# Substitutions in a minibinder against a Pseudomonas DUF7716 domain

The binder covers a largely acidic surface of a DUF7716 domain-containing protein from Pseudomonas, where loops rich in aspartate surround exposed tyrosines and polar helix side chains. All structures and binding outcomes here come from computation, with no experiment behind them.

Target sequence: MLMSKINTKESTTIASVIEAVQSGSVNIDDLCVYAEEDVDDISLELICYLDEYPTVSGDIEVFSDFVVSNNLELVYYGQQFKDVVINVLSQKKSASLEEVLSALNYYLENDDFLEVN

Starting minibinder, 93 residues: MSEEEKEEAKHLLRLIFLRVRSGQEVDITKEEFIRLMASILERMLEALDRALAIVSKFSSVEEFRKHLEGRLGQHVRQLELVFAVYRESRRRQ

Predicted complex (target, then binder):
């Protein structure tokens, strides 16, 4: 029986999202990761939410009512989040949550994948 | 490409991605198409170079292939998106 499950619009942590993506228990391709604060770096303990991608009106991104009402900030597109997790695991199948986190932060800063040992 | 041009191309690509995802029609000019394609191809060459730099980490051709597919996948998806959008733009005109 699957005991850990991530629902949209419910608080969770970056650590839980990483684990869910690794196990395949969530398909994050169609979702984004949002947080209550604008952060330079994410942490495993950061409270976050999964919700839909913004739409576009003119040249302006339009976020969901949930995101706006809760003053959330976009942290990661789900496709990019998943790409990073998969990249790390392709380099090191035994990568730790901290190693995956380091790669996620590296990608945010550099638009590139971290080399993992 | 200049750093400013790279950022403009990434922003345009993001808007295209979001518009298509929400079912909106997207028109791009030939000039925009060329700029987007150049940006994506440049990033693919950089990604290939980086994958080759760590080729010795992989114990099999299959492991390397999976890594390479993962690393290039985002760029291939972007190329497909831009190509589809441009082709549709031309058909409508």
């Amino acid at each position: 029986m699957l005991m850990s499950k991530i629902n949209t619009k419910e608080s969770t942590t970056i650590a839980s999202v990483i684990e869910a993506v690794q196990s395949g228990s969530v398909n994050i391709d169609d979702l984004c990761v949002y947080a209550e604060e604008d952060v330079d770096d994410i942490s495993l303990e950061l409270i976050c939410y999964l919700d839909e991608y913004p739409t576009v009106s003119g040249d302006i991104e339009v976020f969901s009512d949930f995101v706006v009402s809760n003053n959330l900030e976009l942290v990661y597109y789900g496709q990019q989040f998943k790409d990073v997790v998969i990249n790390v695991l392709s380099q090191k199948k035994s990568a730790s949550l901290e190693e995956v986190l380091s790669a996620l932060n590296y990608y945010l800063e550099n638009d590139d994948f971290l080399e993992v040992n | 490409m200049s750093e400013e041009e790279k950022e403009e191309a990434k922003h345009l690509l993001r808007l295209i991605f979001l518009r298509v995802r929400s079912g909106q029609e997207v028109d791009i000019t030939k000039e925009e198409f060329i700029r987007l394609m150049a940006s994506i191809l440049e990033r693919m060459l950089e990604a290939l170079d980086r994958a080759l730099a760590i080729v010795s980490k992989f114990s099999s051709v299959e492991e390397f292939r999976k890594h390479l597919e993962g690393r290039l996948g985002q760029h291939v998806r972007q190329l497909e998106l831009v190509f589809a959008v441009y082709r549709e733009s031309r058909r409508r005109q």

Each round makes one substitution in the binder and compares it with the baseline, the best design so far.

## The first helix and the loop after it

With histidine in place of Lys10, the complex is likely no different from the baseline. Lysine forms a salt bridge with target Asp111, which histidine hardly reaches. Binder Arg43 picks up that partner and may compensate.

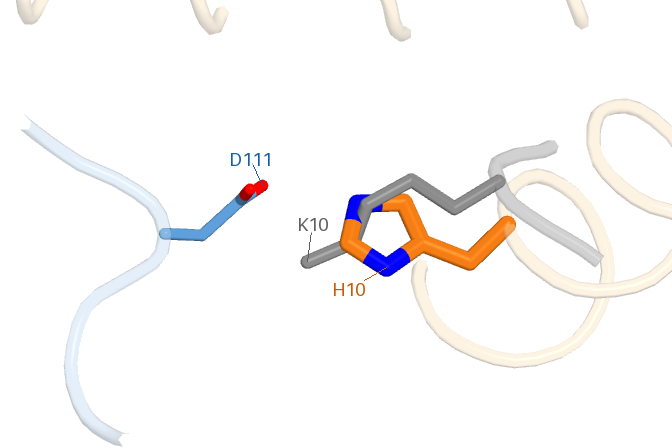
Histidine in place of Lys10 near target Asp111, with the old side chain gray, the new one orange and target residues blue. Each close-up shows one of several predicted models, with close polar atoms joined by dashes; the text goes by what most predictions agree on, which may be fewer bonds.

The variant with tyrosine in place of Phe17 should bind about as well as the baseline. The ring still rests on target Tyr53 and Tyr77, though no longer on Gln79, and the added hydroxyl finds no hydrogen bond to the target.

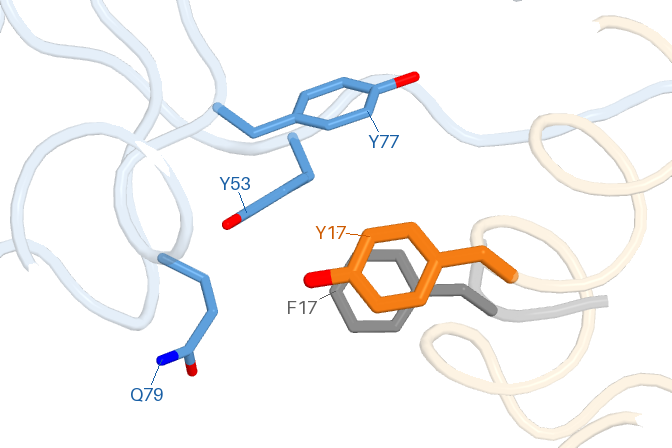
Tyrosine in place of Phe17, with target Tyr53, Tyr77 and Gln79.

Asparagine in place of Leu18 may well bind far less tightly. Leucine nestles against target Tyr53, Pro54, Val56 and Glu61, whereas the variant cannot be placed reliably on the target. A small polar amide is probably a poor cover for this mostly hydrophobic patch.

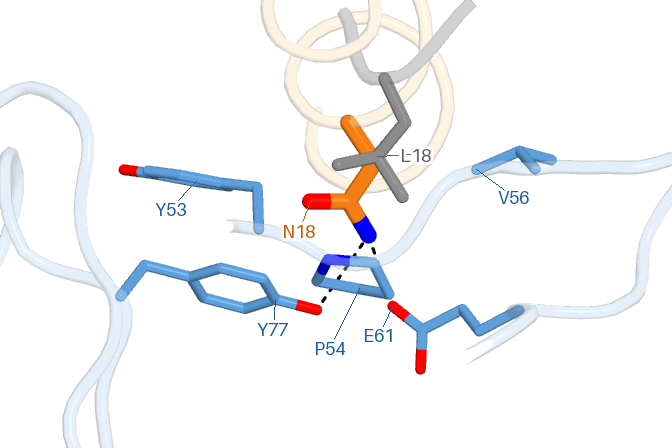
Asparagine in place of Leu18, with target Tyr53, Pro54, Val56, Glu61 and Tyr77.

With glutamate in place of Arg21, predicted binding is essentially unaffected. Arginine pairs with target Asp30 and leans on Tyr53, while glutamate puts a like charge beside Asp30. The tolerance for this reversal suggests the salt bridge contributes little.

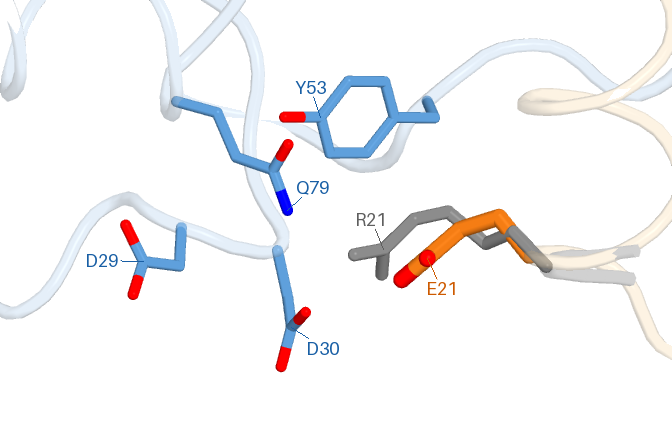
Glutamate in place of Arg21, with target Asp29, Asp30, Tyr53 and Gln79.

Methionine in place of Gln24, in the loop, is a neutral change in the prediction. Glutamine hydrogen bonds to the backbone of target Val56, a residue that methionine only grazes. Binder Leu15 also loses touch with Val56, at no evident cost.

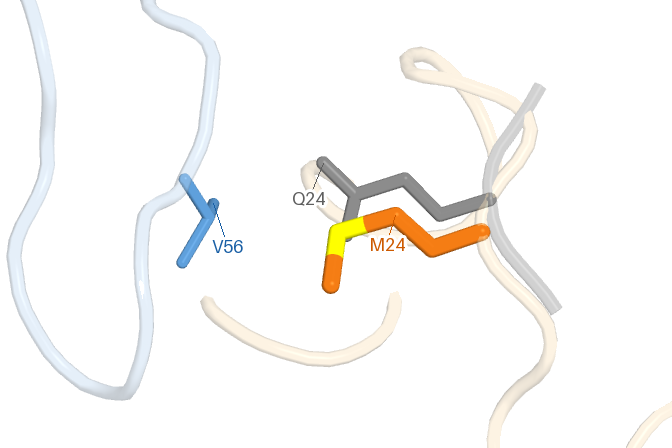
Methionine in place of Gln24, with target Val56.

The complex with methionine in place of Arg21 is likely about as tight as the baseline. Methionine keeps the packing on target Tyr53 and gives up the salt bridge to Asp30, again suggesting that the charge is dispensable.

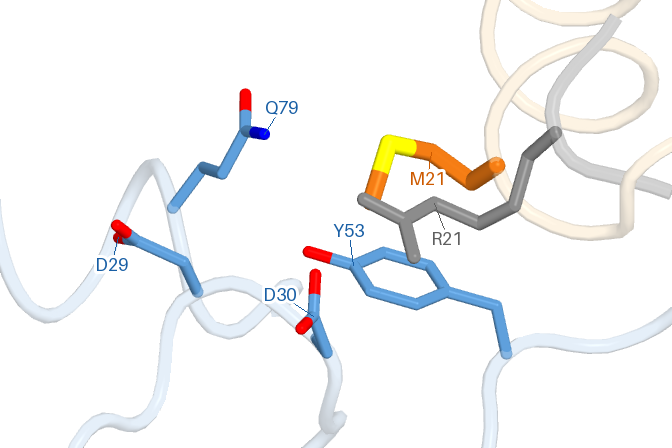
Methionine in place of Arg21, with target Asp29, Asp30, Tyr53 and Gln79.

Phenylalanine in place of Arg21 should bind less avidly than the baseline. It lies against both target Tyr53 and Asp30. Since glutamate and methionine also forgo the salt bridge, the likelier problem is a rigid, bulky ring beside a carboxylate that prefers water.

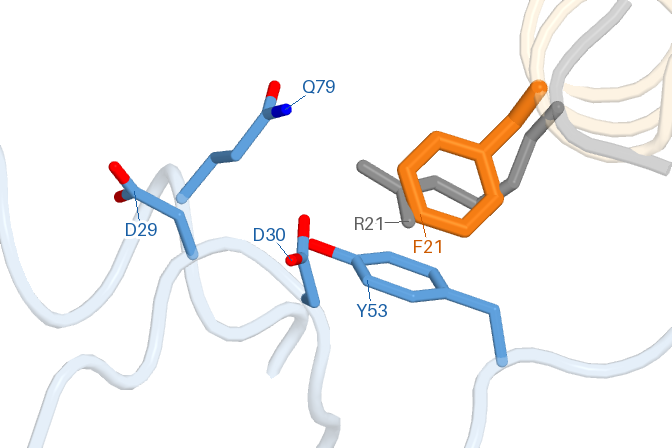
Phenylalanine in place of Arg21, with target Asp29, Asp30, Tyr53 and Gln79.

Asparagine in place of Gln24 may well bind as tightly as the baseline. The shorter amide falls short of a hydrogen bond to the backbone of target Val56. As with methionine, that bond appears optional.

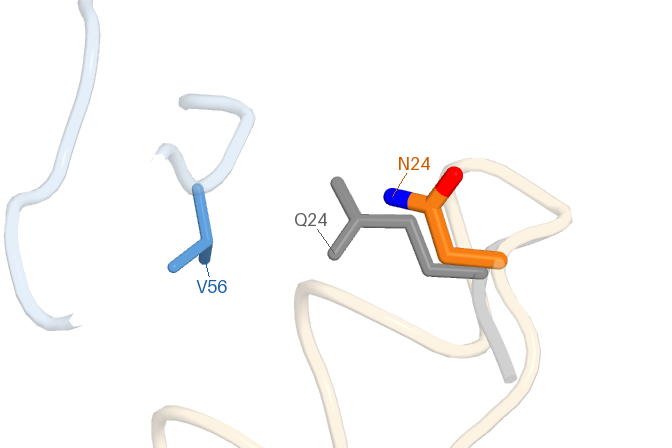
Asparagine in place of Gln24, with target Val56.

With lysine in place of Leu18, predicted binding is strongly disfavored. No dependable binding arrangement emerges, even though target Glu61 offers an opposite charge nearby. Burying a charge where leucine meets target Pro54 and Val56 is probably too costly.

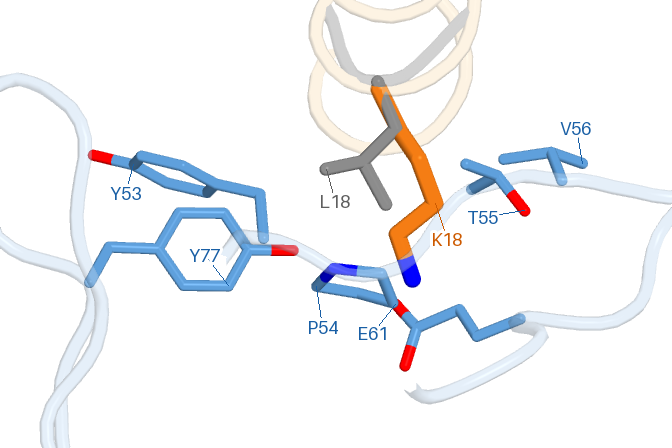
Lysine in place of Leu18, overlaid on the baseline's pose, with target Tyr53, Pro54, Val56, Glu61 and Tyr77.

Phenylalanine in place of Leu18 is a predicted setback, though milder than asparagine or lysine. It keeps leucine's partners and adds target Tyr77, but binder Phe17 loses target Gln79, and binder Lys10 and Arg19 lose their salt bridges. The larger ring may disturb how the helix sits, so shape seems to matter alongside hydrophobicity.

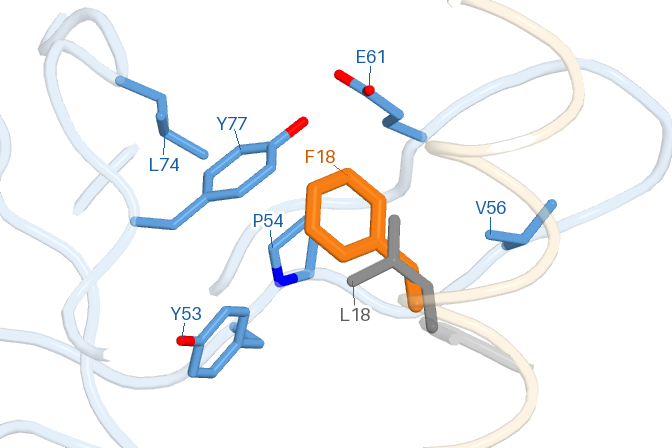
Phenylalanine in place of Leu18, with target Tyr53, Pro54, Val56, Glu61, Leu74 and Tyr77.

With glutamine in place of Arg19, the complex is likely no different from the baseline. Packing on target Val56 survives, while the hydrogen bond to the Gly58 backbone and the salt bridge to Asp59 disappear. Neither seems essential.

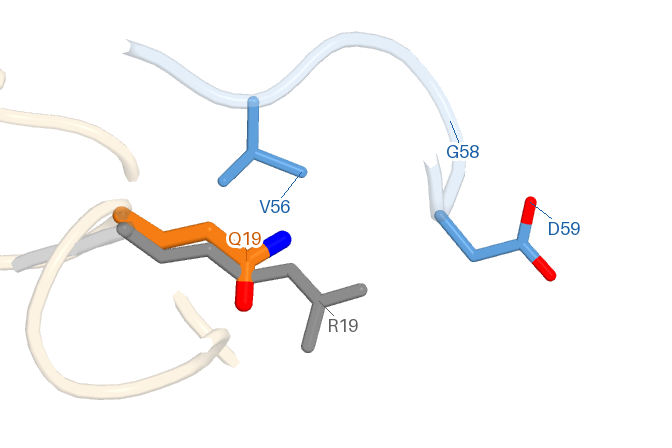
Glutamine in place of Arg19, with target Val56, Gly58 and Asp59.

The variant with tryptophan in place of Phe17 should bind more avidly, and it becomes the baseline. Tryptophan keeps the packing on target Tyr53, Tyr77 and Gln79 and adds a hydrogen bond to Gln79. Its broad ring may cover this site better than phenylalanine or tyrosine does. Other contacts shift too: binder Gln74 now packs on target Tyr107, and binder Arg19 lets go of target Asp59.

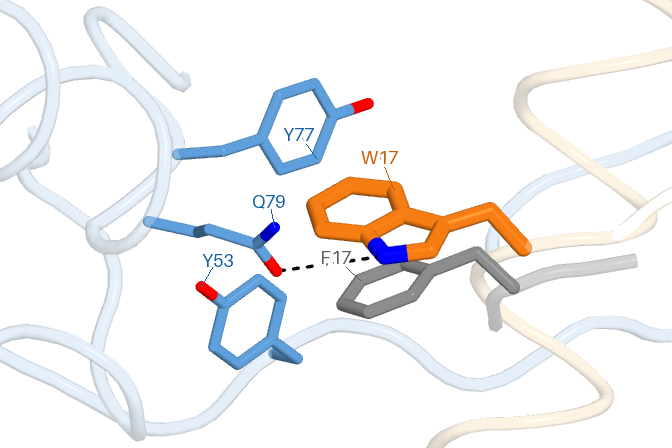
Tryptophan in place of Phe17, with target Tyr53, Tyr77 and Gln79.

On this Trp17 baseline, phenylalanine in place of Arg19 may well bind far less tightly. It still touches target Val56 but loses the hydrogen bond to the Gly58 backbone, and binder Arg14 loses its salt bridge to target Glu61. Glutamine dropped the same hydrogen bond harmlessly, so the contacts do not fully explain the decline. A rigid ring may fit poorly against this target loop.

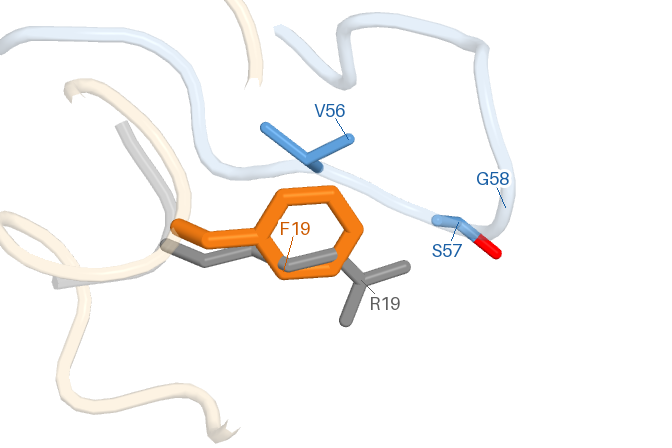
Phenylalanine in place of Arg19, with target Val56, Ser57 and Gly58.

## The second and third helices

With arginine in place of Lys57, on the second helix, binding is expected to be unaffected. Either side chain forms a salt bridge with target Glu115, so the chemistry is conserved.

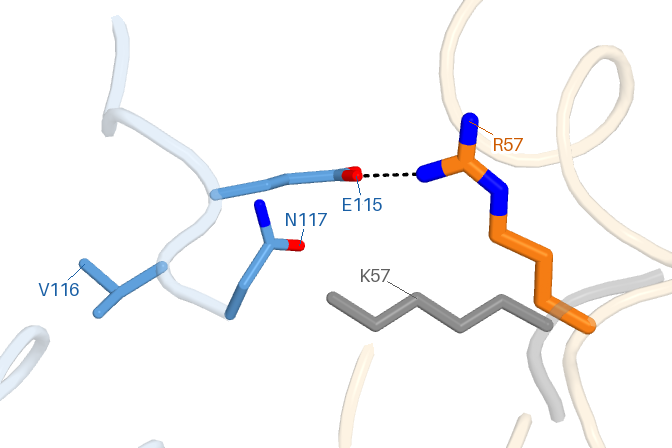
Arginine in place of Lys57, with target Glu115, Val116 and Asn117.

Arginine in place of Gln78, on the third helix, is predicted to be neutral. Glutamine has no consistent partner on the target, whereas arginine hydrogen bonds to target Tyr107 and pairs with Asp111. Binder Lys10 loses its own bridge to Asp111, so the gain may amount to an exchange.

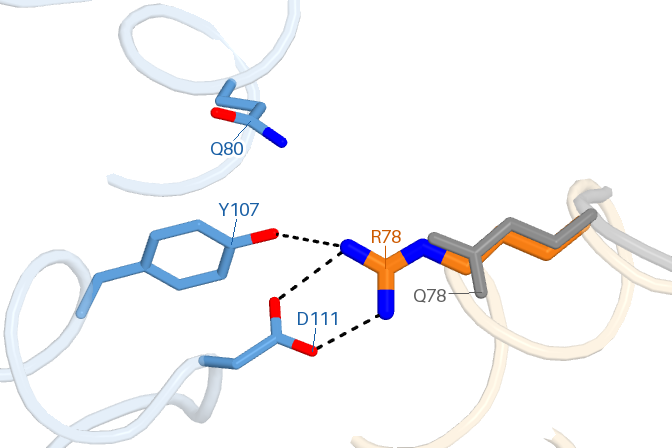
Arginine in place of Gln78, with target Gln80, Tyr107 and Asp111.

The complex with glutamine in place of Arg71, also on the third helix, is likely tighter, and this substitution joins Trp17 in the baseline. Arginine forms salt bridges with target Asp112 and Glu115. Glutamine instead hydrogen bonds to target Asn87, Gln91 and Glu115, and packs on Glu115. Nearby, binder His67 engages target Gln91 and Glu115, and the backbone of binder Gly70 bonds to target Asn87.

A shorter amide that both donates and accepts hydrogen bonds plausibly lets this helix settle against the target. The gain comes even though binder Arg14 loses target Glu61 and binder Trp17 loses its hydrogen bond to target Gln79.

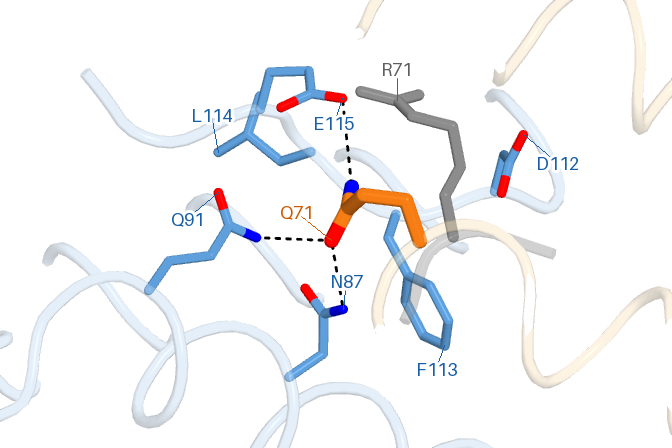
Glutamine in place of Arg71, with target Asn87, Gln91, Asp112, Phe113 and Glu115.

Alanine in place of Val55, on the second helix, should bind just as the baseline does. Neither residue makes lasting contact with the target, which probably explains the indifference.

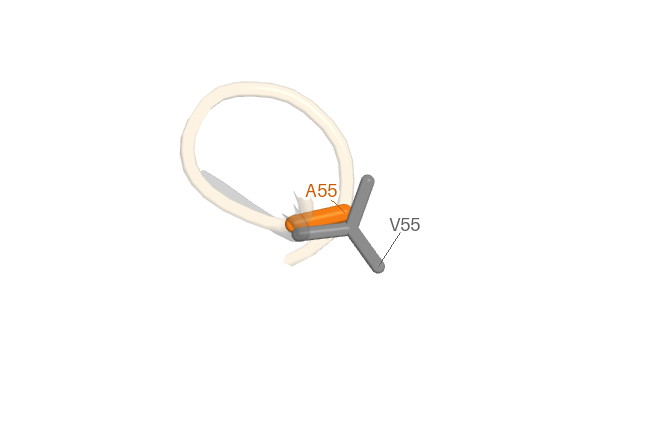
Alanine in place of Val55, with no target residue close enough to show.

Aspartate in place of Gln71 may well bind far less tightly. The hydrogen bonds to target Asn87, Gln91 and Glu115 give way to packing on Phe113, and binder His67 and Gly70 lose their hydrogen bonds to the target too. Aspartate is shorter, lacks a side-chain donor and brings negative charge to an acidic region, any of which could break the network.

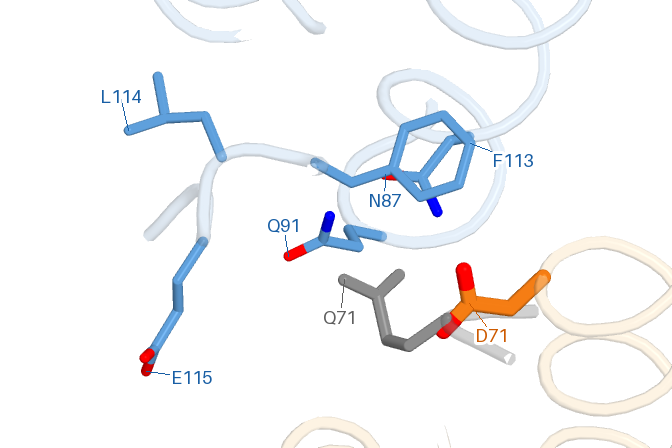
Aspartate in place of Gln71, with target Asn87, Gln91, Phe113, Leu114 and Glu115.

With arginine in place of Lys57, now on the baseline carrying Gln71, predicted binding is again unaffected. Here both side chains hydrogen bond to target Asn117, and either donor seems adequate.

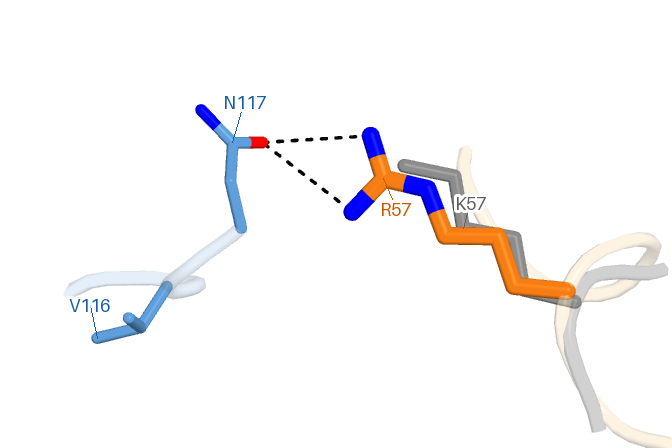
Arginine in place of Lys57, with target Val116 and Asn117.

## The whole interface

The best design carries tryptophan in place of Phe17 and glutamine in place of Arg71. It is predicted to bind far better than the starting design, with a confidently modelled interface.

Final sequence: MSEEEKEEAKHLLRLIWLRVRSGQEVDITKEEFIRLMASILERMLEALDRALAIVSKFSSVEEFRKHLEGQLGQHVRQLELVFAVYRESRRRQ

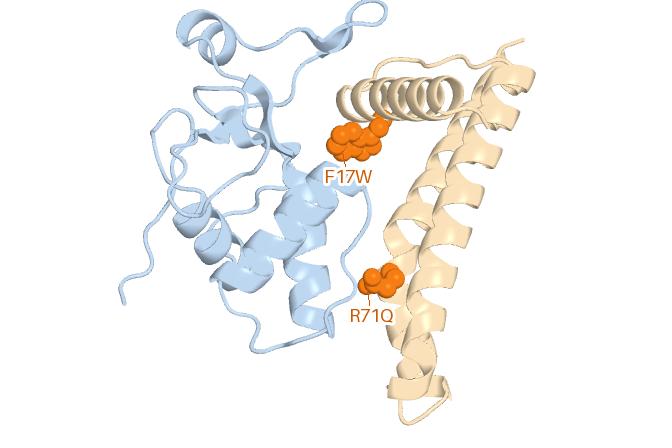
The final complex, with the target pale blue, the binder pale orange and the side chains that differ from the start as orange spheres.

On the binder's first helix, the predictions favor a broad aromatic at position 17, with tryptophan the best tried, lying on target Tyr53, Tyr77 and Gln79. Beside it they favor leucine at 18, against target Pro54 and Val56, over smaller polar, charged or bulkier residues. Binder positions 19 and 21 tolerate the flexible side chains tried, but phenylalanine is disfavored at both.

On the third helix, they favor a neutral glutamine at binder position 71, linking target Asn87, Gln91 and Glu115, and weigh heavily against aspartate there. Binder positions 10, 24, 55, 57 and 78 are indifferent to the substitutions tried. Despite the target's acidity, the predictions reward well-fitted packing and hydrogen bonds more than individual salt bridges.